# Designing a minibinder against a Pseudomonadota PIN domain protein

The target is a predicted nucleic acid-binding protein from Pseudomonadota that contains a PIN domain.

Target sequence: MSAKAFLDTNILIYALDQDQIKKQCAMHLIAQGHHISIQVLNEFASVCFKKLKLQPNQILSIIDLLERMADILDFNTQTIRHAIELKQRYKLQYYDSLIVATALGAKCDTLYSEDLQHGLIIDNQLQVINPFRLD

Starting binder: SDEGLSPEEREERRLEKEELVKYYANYTLLEYVLGILIDQPRPDVRFTAALLERIGDALARQYAPIIFAQ

Co-folded model of the target and the binder:
């Protein structure tokens, strides 16, 4: 009875990528119905506008699809306070610490992320796994 | 096979099959719908519709307008 994992923003972005290996890996993880958060969706939308140059209707349709497949987590001021503490303790960038705090609050045991250090264990609970490693 | 399974084991097997069906429906929809939305390669619309119909799910009905508008 394993807890669901949490997916970082880059997982969602790679589902739209041209690299078929990373795309297939990302789609596999999304199709499993893991957690994402309102923060992750917010960052995803920003990337869709700024880097991918997608139109509003395209972005809305993709978000609708993600919302039907993933468990969407919100966060609150307690999450923000926890993220500030985690940033100090683990020397993280702030928005990374907010993702970690949200995943910890949902009792996830795995955070799939390319940008955080693969294998990092936070608070003896959450392990960061880079699903794109070629080992 | 269901032979010799307790009611609890049959229910567990049913739930596992339901999860597998949902996974394949999700993956198929991701591949097809993202292909349409961002103009990337995607499976044939008839194969996609036939596969989703065969695995028989409410998820296909949610996306039928997108699938069949093509």

All structures and outcomes here are model predictions, with no experimental test behind them.

## The face of the binder's first helix

The first mutant has aspartate in place of Tyr23, glutamine in place of Glu31 and tyrosine in place of Leu37, and predicted affinity falls sharply. In the starting design, Tyr23 hydrogen-bonds to target His28, Glu31 rests on target Met27, and Leu37 lies against target Ser61 and Ile62. The mutant cannot be placed reliably, so its contacts are unknown.

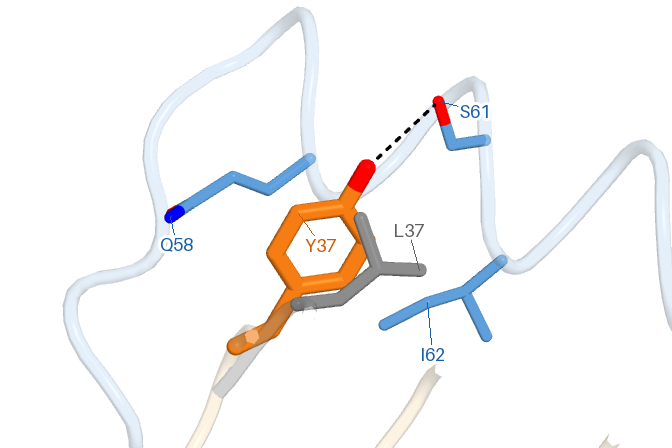
Tyrosine in place of Leu37 near target Gln58, Ser61 and Ile62, with old side chains gray, new ones orange and target residues blue. Dashes in these pictures mark polar contacts in a single prediction; some don't hold up in repeat predictions, and the text doesn't count them.

With proline in place of Asn26, methionine in place of Leu29 and tyrosine in place of Leu34, the design comes out far behind in the prediction. Its position is uncertain. Proline may distort the helix, and tyrosine may crowd the nonpolar patch of target Ala15, Leu16 and Ile62 that Leu34 covers.

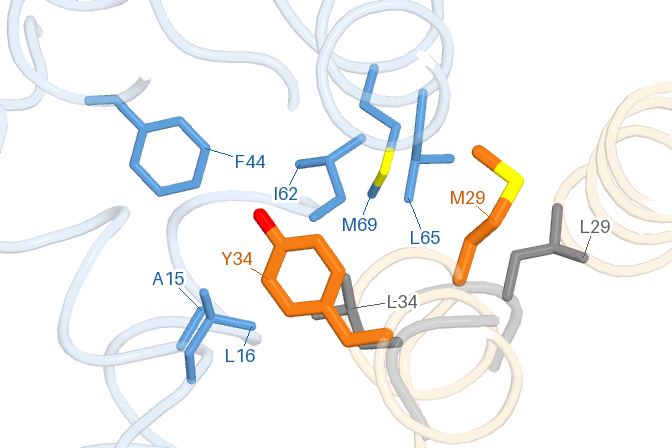
Tyrosine at 34 and methionine at 29, with target Ala15, Leu16, Ile62 and Met69.

Valine in place of Asn26, methionine in place of Leu30 and tryptophan in place of Leu37 make binding much less likely, by the model. No dependable complex emerges. Valine cannot reproduce Asn26's hydrogen bond to the backbone of target Ala31, and tryptophan may be too bulky for Leu37's site.

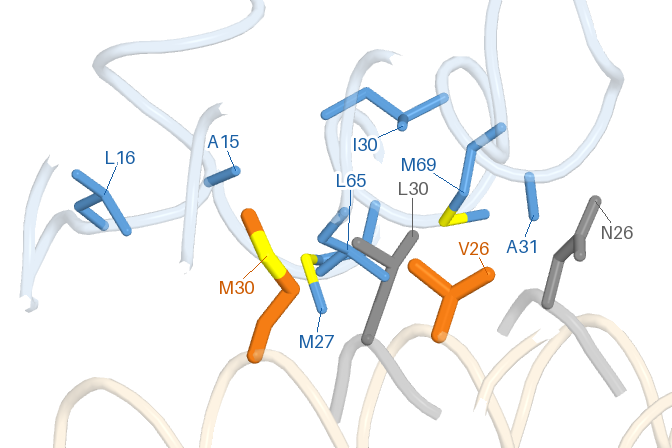
Methionine at 30 and valine at 26, with target Met27, Ile30, Ala31 and Met69.

Valine in place of Leu30, threonine in place of Val33 and isoleucine in place of Tyr63, in the second helix, are predicted to destabilize the complex severely. All three original residues touch target Leu65. The mutant's placement is unresolved, but smaller or more polar side chains plausibly cover that leucine poorly.

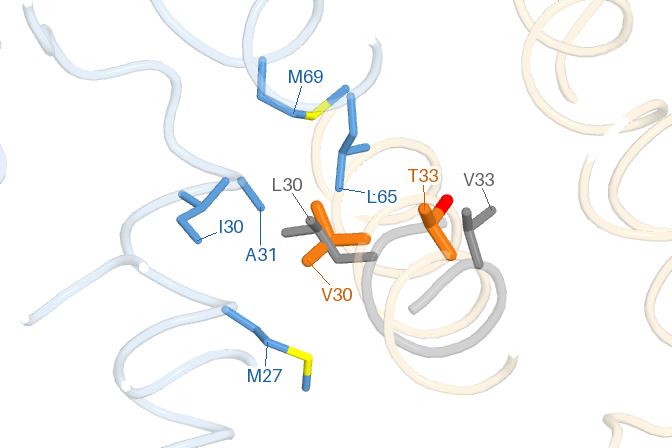
Valine at 30 and threonine at 33, with target Met27, Ile30, Leu65 and Met69.

## Around target Ala31, Leu65 and Met69

Predicted affinity rises with arginine in place of Asn26, lysine in place of Leu29 and asparagine in place of Asp57. Arg26 keeps contact with target Ala31 and Met69 but loses the hydrogen bond. Where Leu29 only grazes target Met69, Lys29 lies against both it and Leu65, despite the like charge of target Arg68 nearby. Position 57, in the second helix, makes no lasting contact.

The binder also shifts: its Asp39 forms a salt bridge with target Lys23, replacing a hydrogen bond from binder Gln40, and its loop reaches target Gln58 and Leu60. These added contacts may explain the gain, though no swap is isolated. This becomes the best design so far.

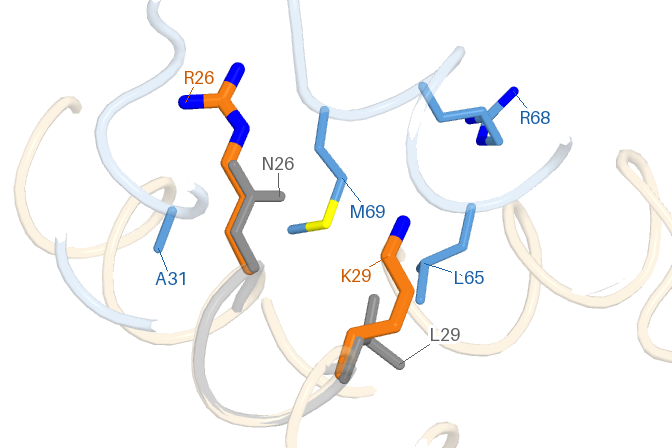
Arginine at 26 and lysine at 29, with target Ala31, Leu65, Arg68 and Met69.

Isoleucine in place of Val33 and methionine in place of the loop's Phe47 are predicted to diminish binding greatly. Ile33 still meets target Leu65. Met47 keeps the backbone hydrogen bond to target Ser61 but loses the ring's packing there, and binder Leu30 leaves target Ala31 and Met69. New loop contacts with target Gln55 and Asn57 apparently do not compensate.

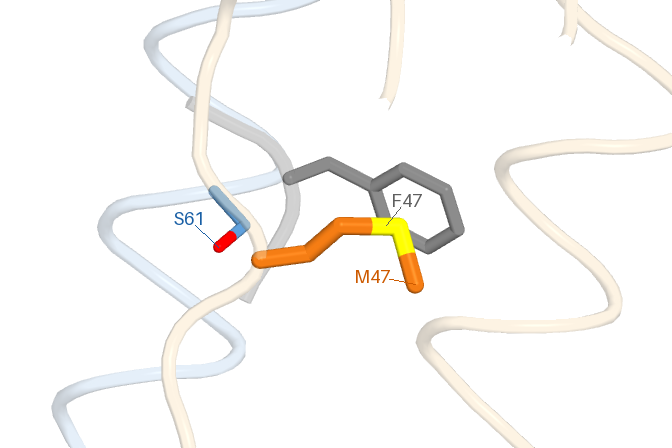
Methionine in place of Phe47, beside target Ser61.

A mutant with leucine in place of Tyr27 and aspartate in place of Glu31 falls far behind in the prediction. Leu27 retains contact with target Met27, His28 and Ala31, and Asp31 touches Met27 more than glutamate does. However, binder Tyr23, Leu30 and Pro43 lose packing against target His28, Ala31 and Gln58, respectively, suggesting a looser fit overall.

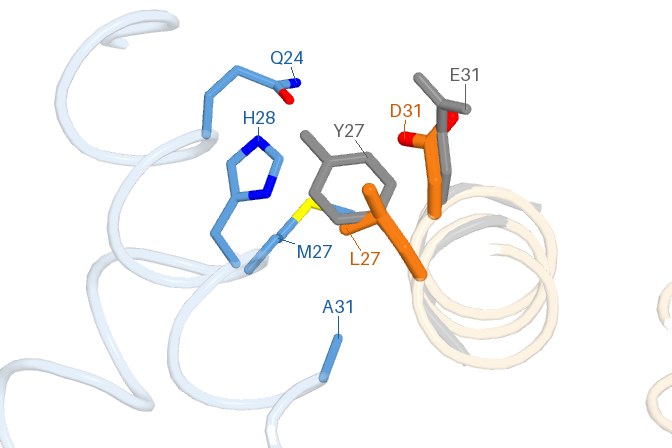
Leucine at 27 and aspartate at 31, with target Gln24, Met27, His28 and Ala31.

Phenylalanine in place of Tyr23, histidine in place of Arg26 and leucine in place of Lys29 lower predicted affinity steeply. Phe23 packs as before but lacks the hydroxyl that bonds to target His28. His26 keeps arginine's partners, while Leu29 loses steady contact. The binder shifts, trading Asp39's salt bridge to target Lys23 for hydrogen bonds from Gln40, which may undo the earlier gain.

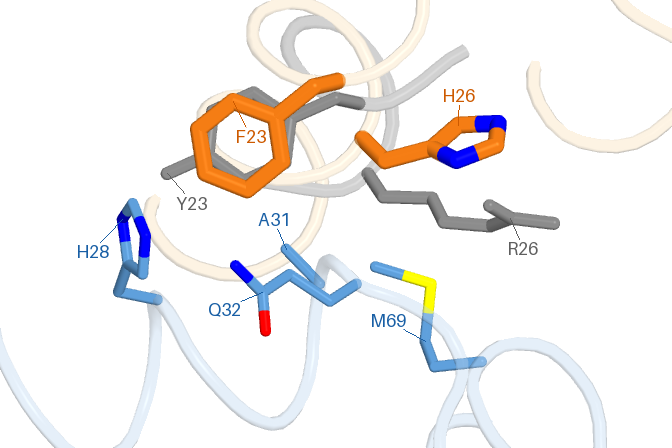
Phenylalanine at 23 and histidine at 26, with target His28, Ala31, Gln32 and Met69.

The model finds binding far less likely with glutamate in place of Arg26 and isoleucine in place of Lys29. It settles on no clear arrangement. Charge alone would favor removing a lysine near target Arg68, so lysine's reach toward target Leu65 and Met69 may matter more, or glutamate may be at fault.

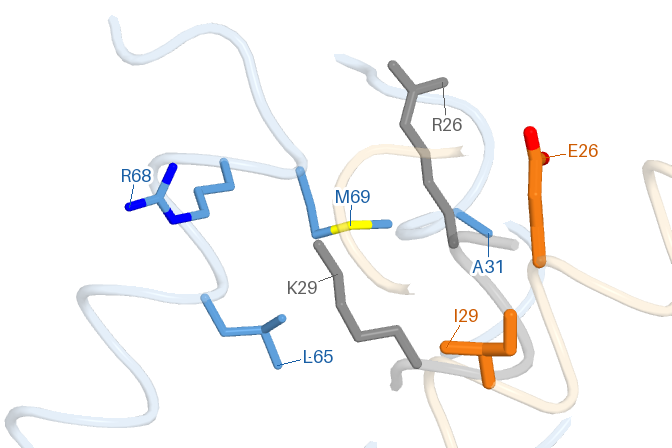
Glutamate at 26 and isoleucine at 29, with target Ala31, Leu65, Arg68 and Met69.

Asparagine in place of Arg26, methionine in place of Leu30 and glutamate in place of Ala58 are predicted to stabilize the complex. Asn26 restores the hydrogen bond to the backbone of target Ala31. Flexible, nonpolar Met30 keeps leucine's contacts with target Met27, Ile30, Ala31 and Met69, though not Leu65. Glu58, in the second helix, has no steady partner, and binder Leu37 slips off target Ser61.

The restored bond is a plausible contributor, and the result suggests that methionine was not the main problem in the earlier mutant containing it. All three swaps join the best design so far.

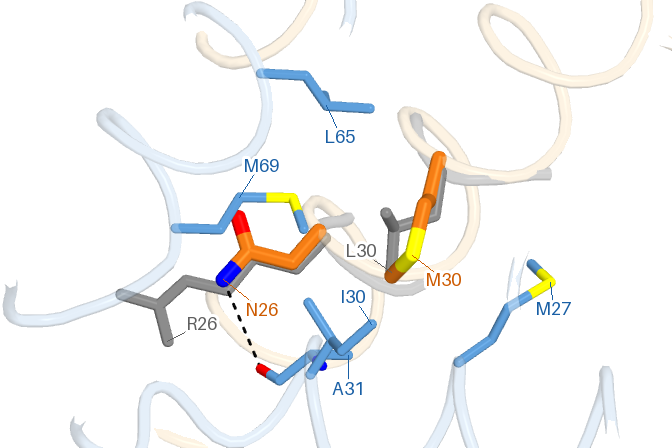
Methionine at 30 and asparagine at 26, with target Met27, Ile30, Ala31 and Met69.

## Binder position 31 and its partners

With valine in place of Tyr27 and isoleucine in place of Glu31, predicted affinity drops heavily. The complex is poorly defined. Valine offers much less surface than the ring lying across target Met27, His28 and Ala31, and both new residues branch near the backbone, which helices tend to disfavor.

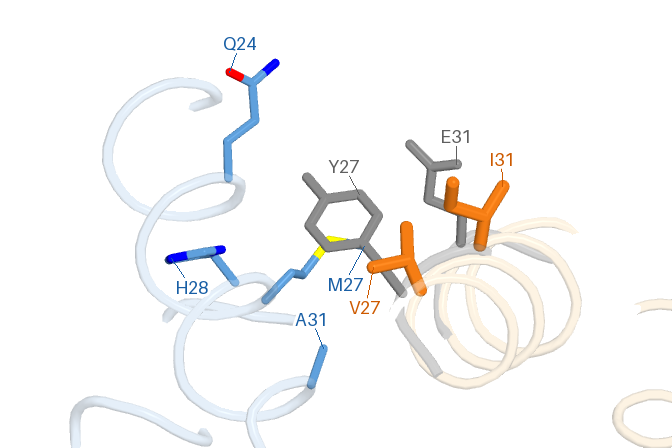
Valine at 27 and isoleucine at 31, with target Gln24, Met27, His28 and Ala31.

Methionine in place of Glu31, leucine in place of Arg46 and glutamate in place of Leu52 are predicted to destabilize the complex badly. No trustworthy structure results. The swaps remove the loop's salt bridge from Arg46 to target Asp64 and put a negative charge where Leu52, in the second helix, touches that aspartate and target Leu65. Repulsion is a possible cause.

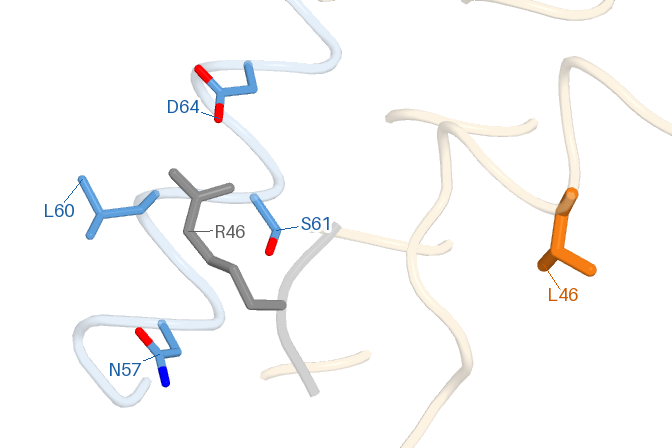
Leucine in place of Arg46, overlaid on the earlier design's pose, with target Asn57, Leu60, Ser61 and Asp64.

Lysine in place of both Tyr23 and Glu31 leaves the design far behind in the prediction. Where it would sit is unclear. It gives up the ring against target His28, Ala31 and Gln32, and reverses the charge beside target Met27; either could be costly.

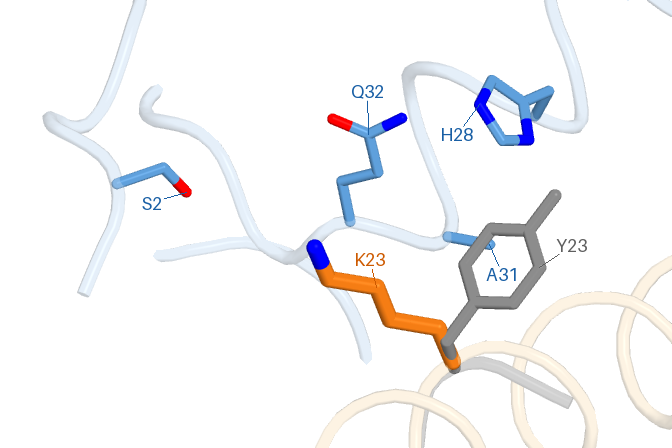
Lysine in place of Tyr23, with target His28, Ala31 and Gln32.

## The binder's loop and flanking helices

Glycine in place of Pro41 and serine in place of Pro43 are predicted to boost binding. Pro41 has no steady contact, and Gly41 only brushes target Gln58. Ser43 keeps proline's contact with target Gln55 and adds Gln58, to which binder Arg42 now makes a backbone hydrogen bond. Removing two rigid prolines may let the loop settle against these polar residues. The best design so far now includes both swaps.

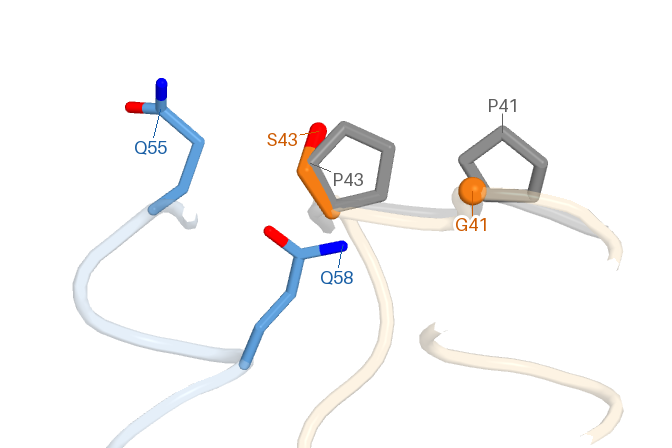
Serine at 43 and glycine at 41, with target Gln55 and Gln58.

Predicted affinity plunges with valine in place of Met30, tyrosine in place of Ser43 and leucine in place of Arg46. The model cannot position this mutant with confidence. Valine shortens a central nonpolar side chain, tyrosine may crowd target Gln55 and Gln58, and leucine cannot pair with target Asp64.

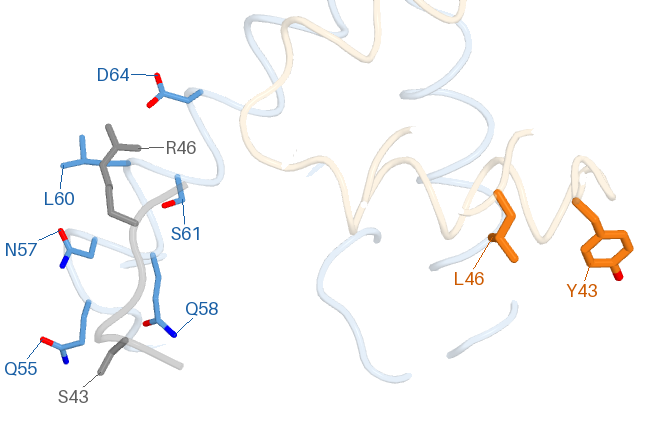
Tyrosine at 43 and leucine at 46, overlaid on the earlier design's pose, with target Gln55, Gln58, Leu60 and Asp64.

A mutant carrying valine in place of Tyr23 and glycine in place of both Leu37 and Glu53 is much less likely to bind, by the model. Its contacts remain undetermined. It lacks the tyrosine at target His28 and the glutamate against target Arg68, and a glycine in each helix may weaken the fold.

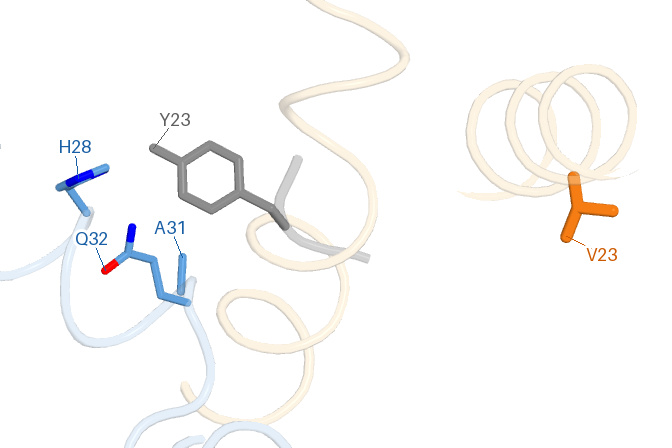
Valine in place of Tyr23, overlaid on the earlier design's pose, with target His28, Ala31 and Gln32.

Serine in place of Tyr23, threonine in place of Ser43 and glycine in place of Phe47 are predicted to diminish binding drastically. No firm placement is found. Threonine is a modest change, so losing the rings against target His28 and Ser61 seems the likelier cause.

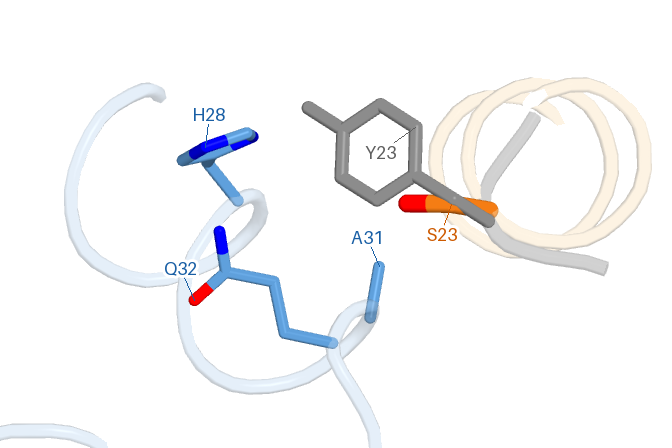
Serine in place of Tyr23, with target His28, Ala31 and Gln32.

With tyrosine in place of both Arg42 and Ser43, the design trails by a wide margin in the prediction. Its binding geometry is uncertain. Arg42 bonds to target Gln58 through the backbone, which tyrosine could also do, but adjacent rings may keep the loop from approaching.

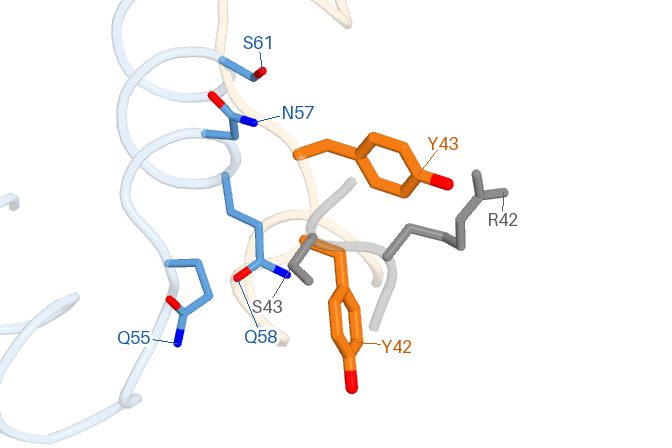
Tyrosines at 42 and 43, overlaid on the earlier design's pose, with target Gln55, Asn57, Gln58 and Ser61.

## What the target wants from a binder

The best design overall carries Lys29, Met30, Gly41, Ser43, Asn57 and Glu58. It comes out far ahead of the start in the prediction, with a confidently modelled interface.

Final binder: SDEGLSPEEREERRLEKEELVKYYANYTKMEYVLGILIDQGRSDVRFTAALLERIGNELARQYAPIIFAQ

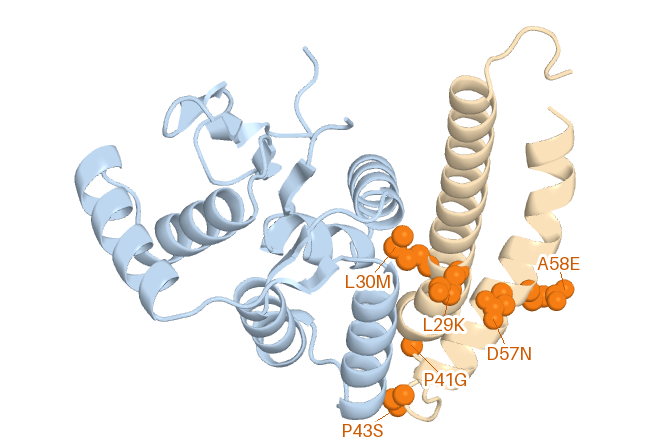
The final complex, with the target pale blue, the binder pale orange and side chains that differ from the start as orange spheres.

The predictions favor a first helix with tyrosines at 23 and 27 against target His28 and Ala31, and asparagine at 26 bonding to Ala31's backbone, although arginine also served. Binder Met30, Val33 and Leu34 cover the nonpolar surface that includes target Met27, Ile62, Leu65 and Met69. Lysine at 29 borders that surface, and aspartate at 39 pairs with target Lys23.

In the loop, they favor small residues at 41 and 43 near target Gln58, arginine at 46 for target Asp64, and phenylalanine at 47 against target Ser61. From the second helix, Leu52 meets target Asp64 and Leu65, and Glu53 meets target Arg68.

The predictions argue against replacing Tyr23, Tyr27 or Glu31, shortening position 30 to valine, placing aromatic rings at 34, 37, 42 or 43, and putting proline or glycine within the helices. Every mutant combines several swaps, so these preferences are inferences from groups of changes.